Target, a cytochrome b5 heme-binding domain-containing protein from leotiomyceta: MVEHEPEPKRFEPKVPVQLDPPKDDPITVEELSKCDGTDPSRPTLVAIKGIVFDVSKNPAYGPNGQYHVFAGKDPSRALACSSLKPEDCRPDWYDLDDKEKTVLSEWFTFFSKRYNIVGKVKDATNY

Starting binder, a 122-residue nanobody (VHH): EVQLLESGGGEVQPGGSLRLSCAASGFPIIPFYMSWYRQAPGKQREWVSVIEFEDDTYYAESVKGRFTISRDNAKNTLYLQMSSLRAEDTAVYYCTSSPLGRRGEYSPDDYWGQGTLVTVKP

In silico complex, binder last:
């Protein structure tokens, strides 16, 4: 019989990533929206559960990237639902079921291991 | 609805090469994992390779160094470049796409293609 490894389920990056200590600076929704990868003088930011990650190093979030729909937004709901629909790129997730909430938590862990936390969305209620 | 369509299978001599493709359509599903599995006649389905959300790649030991998984973001297509093929690589190859929360078992949230046959002649 063919012996094989189980499919990996880790969230660890393949190459170790050095991360800064998390910051908690308030970032308004308007300020976040400008950090959508289209302005080279600004970082590319994605918020998850109101926590703002700097994803600038990954062109997938930039203007020609496959995940650009998330840039400059808090797409917590879209991530929880495994959705790329722009209308799902919004912060509210508390009404979702336990499976979807678990998926969102896994996305949060994935980003936390790869990207610096640079702030929090000001007045966020979607922790 | 997400649909996955494999192509590129066929007959090849030992030591030969093939490139499998898997065209994905019907998003809007985030494909956190995209994987290749294979099933030889009379055998259990086995994992071959996976590419995760940000392009880290992993391979079963039996194919490491011979197979390369990749994807083309613009074409929404997953690939498996197979080289140094052996008789034991003969199987139906399946493309899969999984969101987070998957444990490697079939579930309603997994998406599977219908498969493409690769035959490595004895």
């Amino acid at each position: 019989m063919v012996e094989h490894e189980p499919e990996p389920k880790r969230f660890e990056p393949k190459v170790p990533v050095q991360l800064d200590p998390p910051k908690d600076d308030p970032i308004t929704v308007e300020e976040l929206s400008k950090c959508d990868g289209t302005d080279p003088s600004r970082p590319t930011l994605v918020a998850i559960k109101g926590i703002v990650f700097d994803v600038s190093k990954n062109p997938a979030y930039g203007p020609n990237g496959q995940y650009h729909v998330f840039a400059g937004k808090d797409p917590s709901r879209a991530l929880a639902c495994s959705s790329l629909k722009p209308e799902d790129c919004r912060p509210d997730w508390y009404d979702l079921d336990d499976k979807e909430k678990t998926v969102l938590s896994e996305w949060f862990t994935f980003f936390s291991k790869r990207y610096n936390i640079v702030g929090k969305v000001k007045d966020a209620t979607n922790y | 609805e997400v649909q996955l369509l494999e192509s590129g299978g066929g007959e090849v001599q030992p030591g030969g090469s093939l490139r499998l493709s898997c065209a994905a359509s019907g998003f809007p599903i985030i494909p956190f994992y995209m994987s290749w599995y294979r099933q030889a006649p009379g055998k259990q389905r086995e994992w071959v390779s996976v590419i995760e959300f940000e392009d880290d790649t992993y391979y079963a030991e039996s194919v490491k160094g011979r197979f390369t998984i990749s994807r083309d973001n613009a074409k929404n297509t997953l690939y498996l470049q197979m080289s140094s093929l052996r008789a034991e690589d003969t199987a139906v190859y399946y493309c899969t796409s999984s969101p987070l929360g998957r444990r490697g078992e079939y579930s309603p949230d997994d998406y599977w293609g219908q498969g493409t046959l690769v035959t490595v002649k004895p």

The site combined the target's N-terminal stretch from His4 to Lys14, loops carrying Gln66, Tyr67 and Ser82 to Leu84, and a helical face displaying Glu106, Trp107 and Phe110. The nanobody's framework lay along the N-terminal stretch, CDR1 met the loop around Leu84, and CDR2 and CDR3 reached the helical face. Residues are numbered sequentially along each chain, not by an antibody scheme. All structures and binding changes here were computed rather than measured, and reflect how a structure prediction model rated each variant's interface.

The first variant put leucine in place of Ile30, a CDR1 residue that rested against the target's Ser82, Ser83 and Leu84. It ranked about level with the starting design and was not kept. Leu30 contacted Gln66, Tyr67 and Leu84 and made a backbone hydrogen bond to Tyr67, while the binder's Phe32 left Phe11, Trp107 and Phe110 for Ser82. The two similar aliphatic side chains seemed to serve equally well.

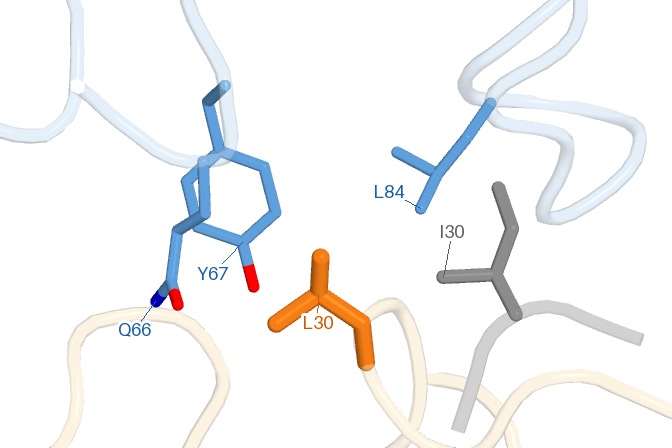
Leucine (orange) in place of Ile30 (gray), with target residues Gln66, Tyr67 and Leu84 (blue) and the old binder overlaid on the new pose. These views use one predicted model apiece and draw its polar contacts as dashes; the description keeps to bonds found in a majority of the models.

In CDR2, proline was tried in place of Phe53, which lay against the target's Tyr67, Trp107 and Phe110 and had a backbone hydrogen bond to Tyr67. This variant was predicted to bind more tightly and became the best design so far. Pro53 retained the hydrogen bond and the Trp107 contact, while the binder's Ile30 gained Gln66 and Tyr67 and its Phe32 again moved to Ser82. A compact, rigid residue may have helped CDR1 and CDR2 settle together against the target.

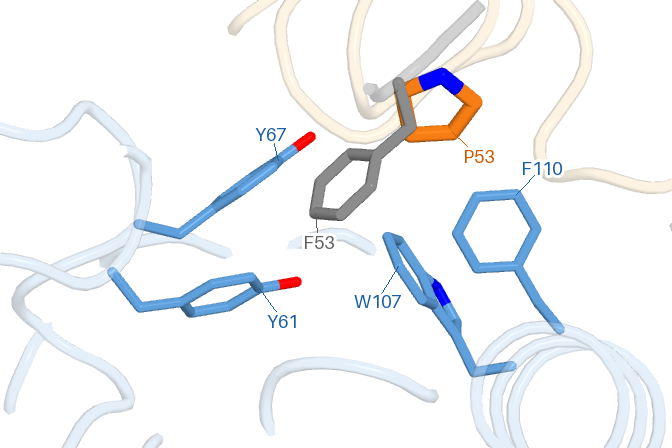
Proline in place of Phe53, with the target's Tyr61, Tyr67, Trp107 and Phe110.

With Pro53 carried forward, tyrosine went in place of Ile30, which now touched Gln66, Tyr67 and Leu84 on the target. The variant ranked far worse. It could not be placed reliably on the target, so poor accommodation of the large ring is only a possible explanation.

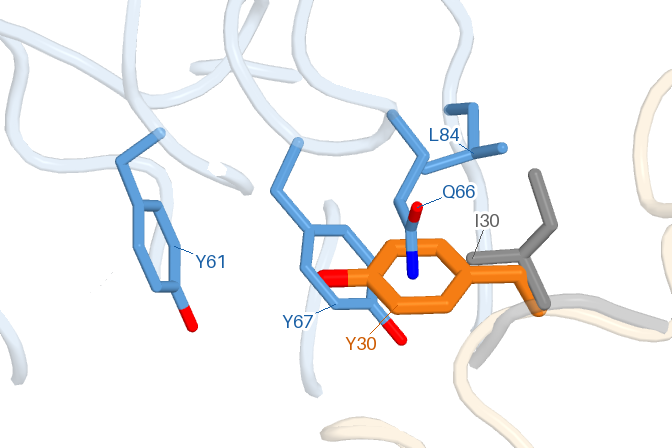
Tyrosine in place of Ile30, overlaid on the earlier pose, with the target's Tyr61, Gln66, Tyr67 and Leu84.

Glutamine in place of Asp55 changed a CDR2 residue that only grazed the target's Gln66. Predicted binding weakened. Gln55 formed a hydrogen bond to Gln66, and the binder's Glu46 gained one to His4, but its Pro28 lost contact with Leu84. New hydrogen bonds can be worth little where water competes for them, and the aspartate's charge may have mattered more.

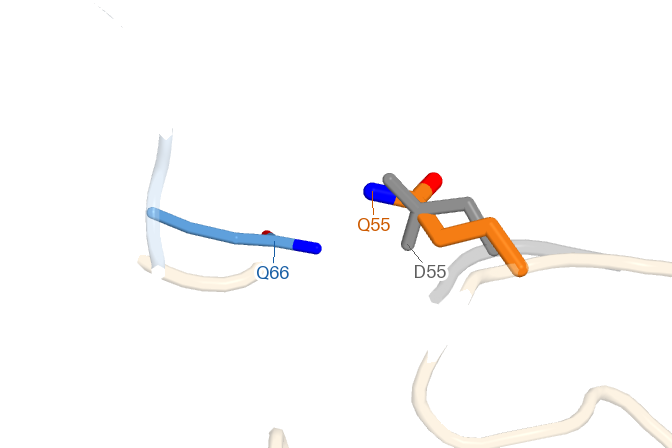
Glutamine in place of Asp55, beside the target's Gln66.

In CDR3, lysine was put in place of Arg103, which had only marginal contact with the target's Lys9. The ranking was essentially unchanged, and arginine stayed. Lys103 just brushed the target's Phe11, consistent with a peripheral position that contributed little with either side chain.

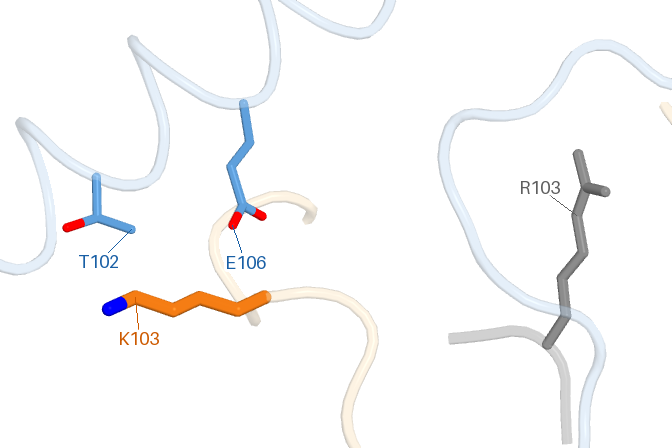
Lysine in place of Arg103, with the target's Thr102 and Glu106 and the old binder overlaid on the new pose.

Another CDR3 variant carried arginine in place of Asp110, which had no consistent contact with the target. It was predicted to bind much more tightly, so Arg110 joined Pro53 in the best design so far. The arginine formed a salt bridge with the target's Glu7, which also gained a hydrogen bond from the binder's Ser35 and packing from its Tyr37. Reversing the charge near this glutamate probably helped secure the target's N-terminal stretch against the nanobody.

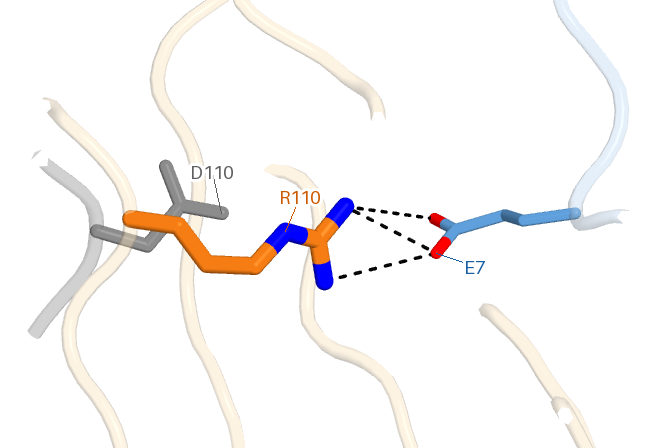
Arginine in place of Asp110, with the target's Glu7.

Glutamate was then tested in place of Pro31, a CDR1 residue that sat against the target's Ser82. This design ranked far worse, and no dependable bound arrangement emerged. One plausible cause is the cost of bringing a carboxylate out of water and up to the largely nonpolar surface nearby.

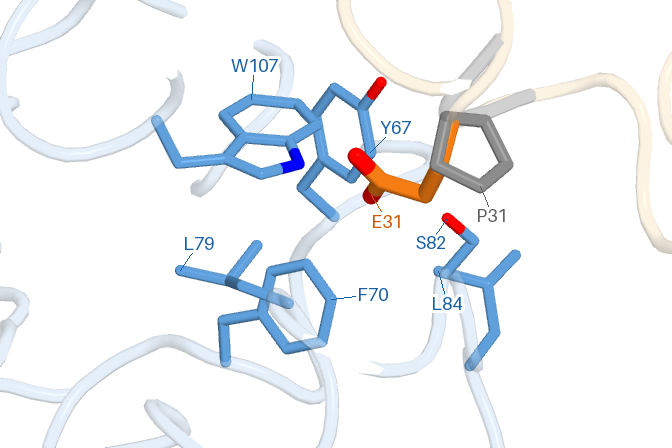
Glutamate in place of Pro31, overlaid on the earlier pose, with the target's Tyr67, Phe70, Leu79, Ser82, Leu84 and Trp107.

The next mutation put phenylalanine in place of Ile30, which contacted the target's Gln66, Tyr67 and Leu84 and made a backbone hydrogen bond to Tyr67. The prediction was for much weaker binding. Phe30 kept Tyr67 and Leu84 and reached Phe70 and Trp107, but lost Gln66 and the hydrogen bond. Together with the leucine and tyrosine variants, this suggested that a medium-sized aliphatic residue seated the loop better than an aromatic ring.

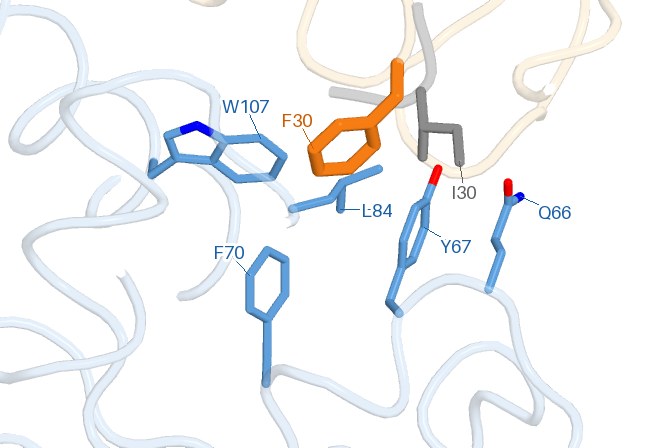
Phenylalanine in place of Ile30, with the target's Gln66, Tyr67, Phe70, Leu84 and Trp107.

Glutamine was introduced in place of Leu100, the CDR3 residue lying across the target's Glu106, Trp107 and Phe110. The variant fell far below the best design so far. Its position on the target was too uncertain to assign contacts, but a polar amide would likely cover those aromatic rings less well than leucine did.

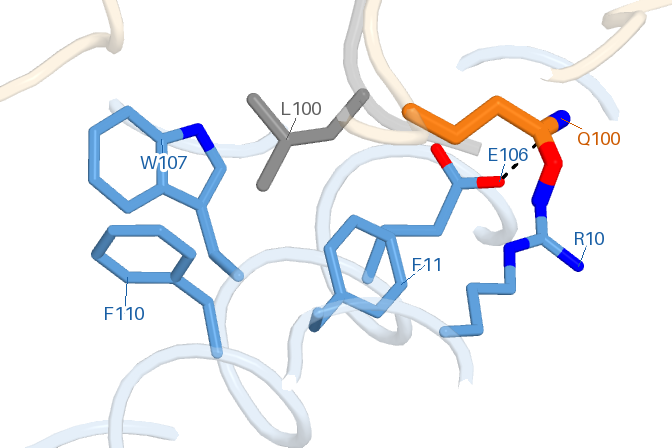
Glutamine in place of Leu100, with the target's Arg10, Phe11, Glu106, Trp107 and Phe110.

One residue along, glutamate went in place of Gly101, which lightly touched the target's Phe11 and Glu106. Binding was predicted to be far weaker. Glu101 pressed against both and made a backbone hydrogen bond to Glu106, but it also brought the two negative side chains close together. Their repulsion probably outweighed the added contact, and losing glycine's flexibility may have contributed.

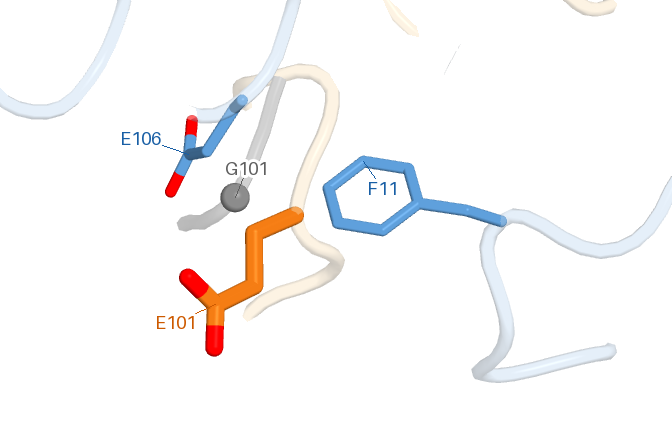
Glutamate in place of Gly101, with the target's Phe11 and Glu106.

Tryptophan in place of Leu100 again changed the side chain that met the target's Glu106, Trp107 and Phe110. It ranked far worse. Trp100 kept those partners and added Phe11, while the binder's Asp109 lost its packing against Lys99. The bulky indole may have displaced CDR3. Taken with the glutamine result, this implied that both size and nonpolar character mattered here.

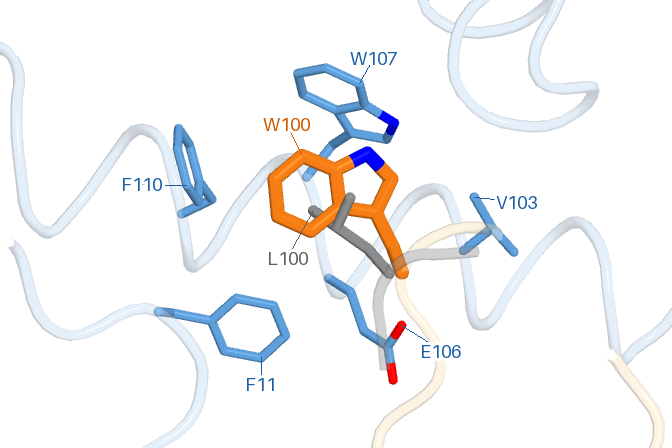
Tryptophan in place of Leu100, with the target's Phe11, Val103, Glu106, Trp107 and Phe110.

Back in CDR2, methionine was tried in place of Glu52, the salt-bridge partner of the target's Arg114. The variant was predicted to bind more weakly. Met52 lay against the target's Phe11 and Phe110, but the salt bridge was gone, as was the backbone hydrogen bond from the binder's Pro53 to Tyr67. The nonpolar contact apparently did not repay those losses.

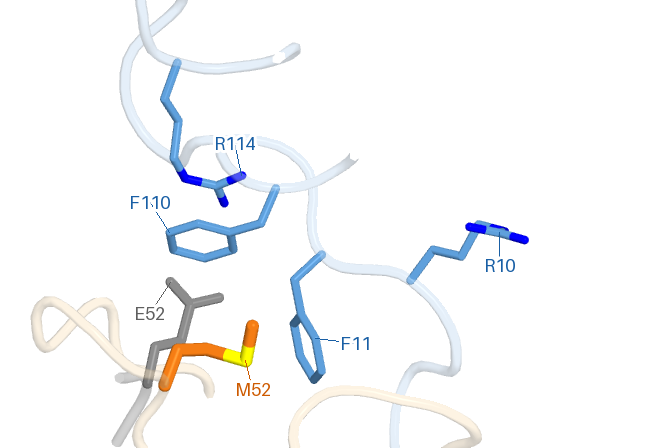
Methionine in place of Glu52, with the target's Arg10, Phe11, Phe110 and Arg114.

Tyrosine was put in place of Pro53, which touched the target's Trp107 and made a backbone hydrogen bond to Tyr67. The ranking dropped sharply. The nanobody adopted a different pose, with Tyr53 against the target's Phe11 and Phe110 and hydrogen-bonded to the backbone of Lys9, Phe11 and Glu12. Since phenylalanine had also ranked below proline, a large ring seemed a poor fit at this point in the loop.

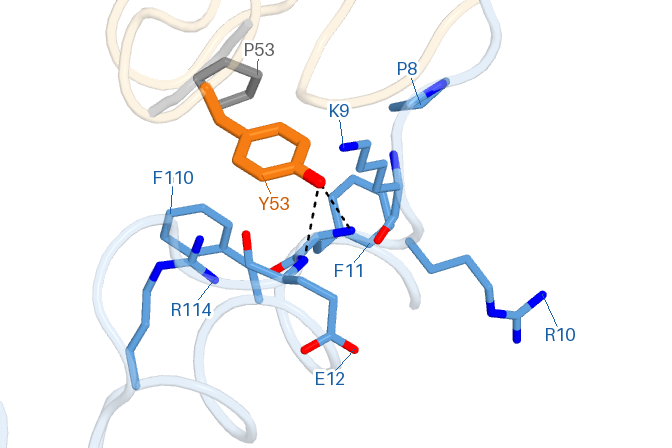
Tyrosine in place of Pro53, with the target's Pro8 to Glu12, Phe110 and Arg114 and the old binder overlaid on the new pose.

Arginine in place of Ile30 altered the CDR1 contact with the target's Gln66, Tyr67 and Leu84. This variant was predicted to bind far more weakly, and its placement on the target remained unresolved. A long, charged side chain presumably did not suit a spot where isoleucine and leucine had fared best.

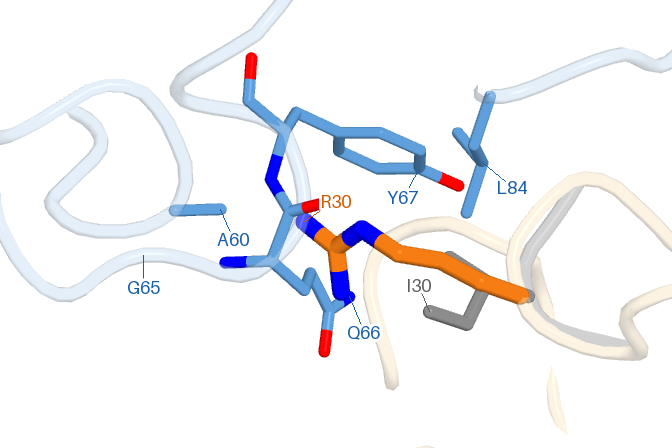
Arginine in place of Ile30, overlaid on the earlier pose, with the target's Ala60, Gly65, Gln66, Tyr67 and Leu84.

Histidine went in place of Glu54, a CDR2 residue that hydrogen-bonded to the target's Asn58, Tyr61 and Tyr115 and also rested on Phe110. The result ranked worse than the best design so far. His54 kept the bonds to the tyrosines and added contact with Tyr67, but lost the bond to Asn58. A carboxylate was probably the better acceptor for this cluster of hydrogen-bond donors.

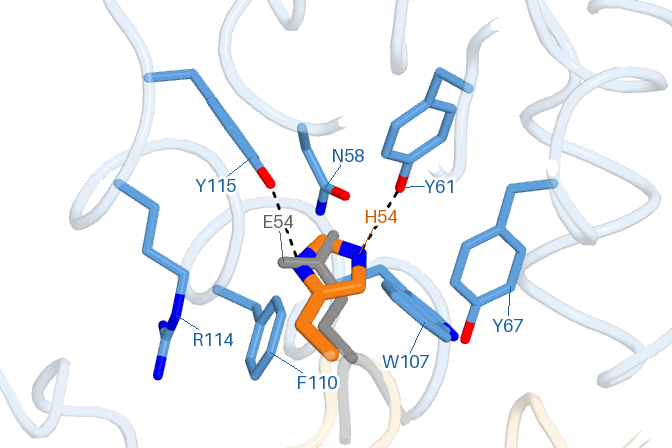
Histidine in place of Glu54, with the target's Asn58, Tyr61, Tyr67, Trp107, Phe110, Arg114 and Tyr115.

Lysine in place of Asp55 reversed the charge of a binder residue that only skimmed the target's Gln66. Weaker binding was predicted. Lys55 found no stable partner on the target, so the contacts did not explain the result. Glutamine had also ranked worse here, which suggested an indirect role for the aspartate, through charge or loop shape.

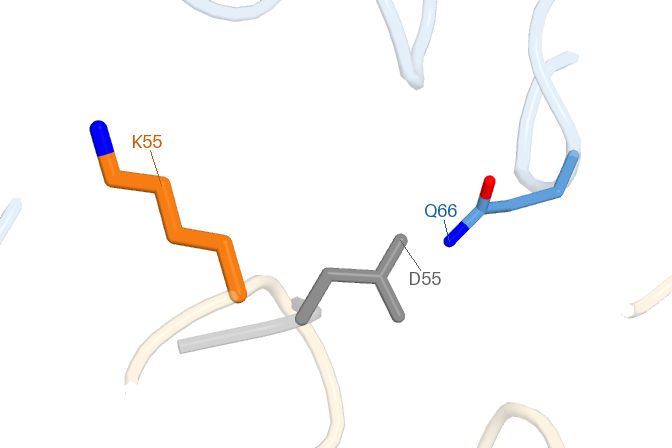
Lysine in place of Asp55, beside the target's Gln66.

Glutamate in place of Arg103 reversed a charge in CDR3, at a residue that by now lay against the target's Lys9. Predicted binding stayed about the same, and the mutation was not carried forward. Glu103 also rested against Lys9, without forming a salt bridge. With arginine, lysine and glutamate all comparable, charge seemed to matter little at this position.

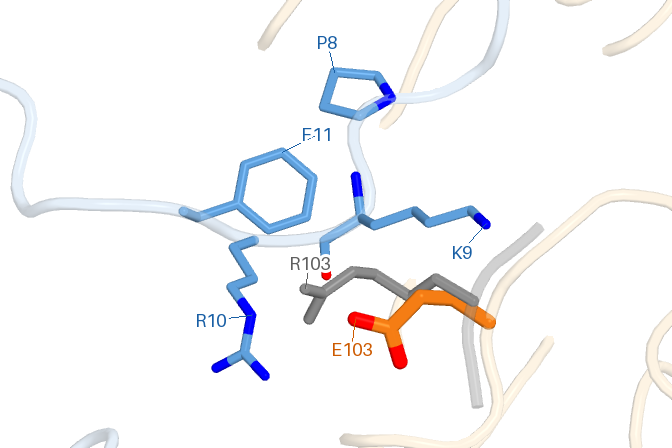
Glutamate in place of Arg103, with the target's Pro8, Lys9, Arg10 and Phe11.

In CDR1, leucine was tested in place of Pro31, whose contact on the target was Ser82. The variant ranked better and became the best design so far. Leu31 kept Ser82 and extended to Tyr67, Phe70, Ser83, Leu84 and Trp107, while a backbone hydrogen bond to Tyr67 passed from the binder's Pro53 to its Glu54. Leucine appeared to fill a hydrophobic pocket between the target's loops and helical face, which would also account for the poor ranking of glutamate here.

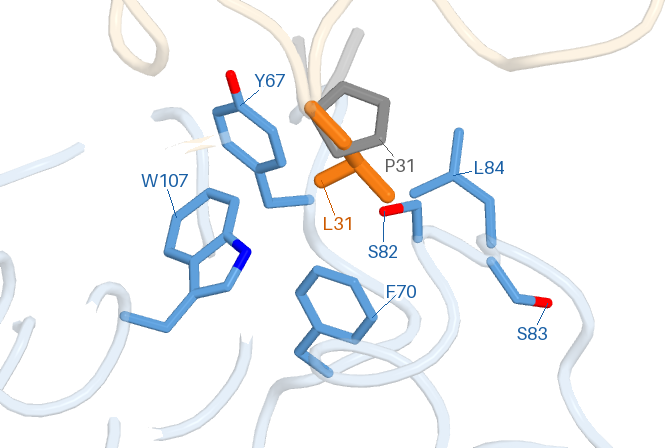
Leucine in place of Pro31, with the target's Tyr67, Phe70, Ser82, Ser83, Leu84 and Trp107.

The best design overall combined leucine in place of Pro31, proline in place of Phe53 and arginine in place of Asp110. It ranked far better than the starting design, and its interface was predicted with confidence.

Its sequence: EVQLLESGGGEVQPGGSLRLSCAASGFPIILFYMSWYRQAPGKQREWVSVIEPEDDTYYAESVKGRFTISRDNAKNTLYLQMSSLRAEDTAVYYCTSSPLGRRGEYSPDRYWGQGTLVTVKP

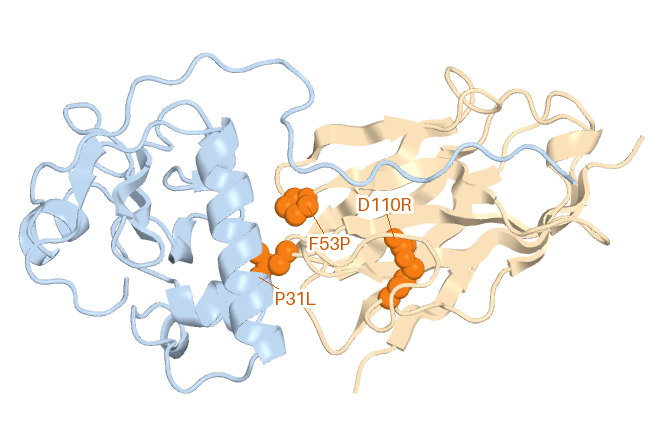
The whole final complex, with the target in pale blue, the binder in pale orange and the side chains that differ from the start as orange spheres.

The predictions favored medium-sized aliphatic side chains on the target's nonpolar surfaces: isoleucine or leucine at binder position 30 against Tyr67 and Leu84, leucine at 31 in the pocket lined by Tyr67, Phe70, Leu84 and Trp107, and leucine at 100 over Trp107 and Phe110. Compact proline was preferred at 53. Around this core they favored matched polar partners, with the binder's Arg110 paired to the target's Glu7, its Glu52 to Arg114, and its Glu54 to Asn58, Tyr61 and Tyr115. Aspartate at 55 and glycine at 101 were best retained despite their slight contact, whereas position 103 accepted either charge.

The predictions disfavored aromatic rings at binder positions 30, 53 and 100, charged or polar side chains at 30, 31 and 100, and a negative charge at 101 beside the target's Glu106. Several variants reached additional target residues and still ranked worse, so the designs most favored were those whose side chains matched the local surface in size, polarity and charge.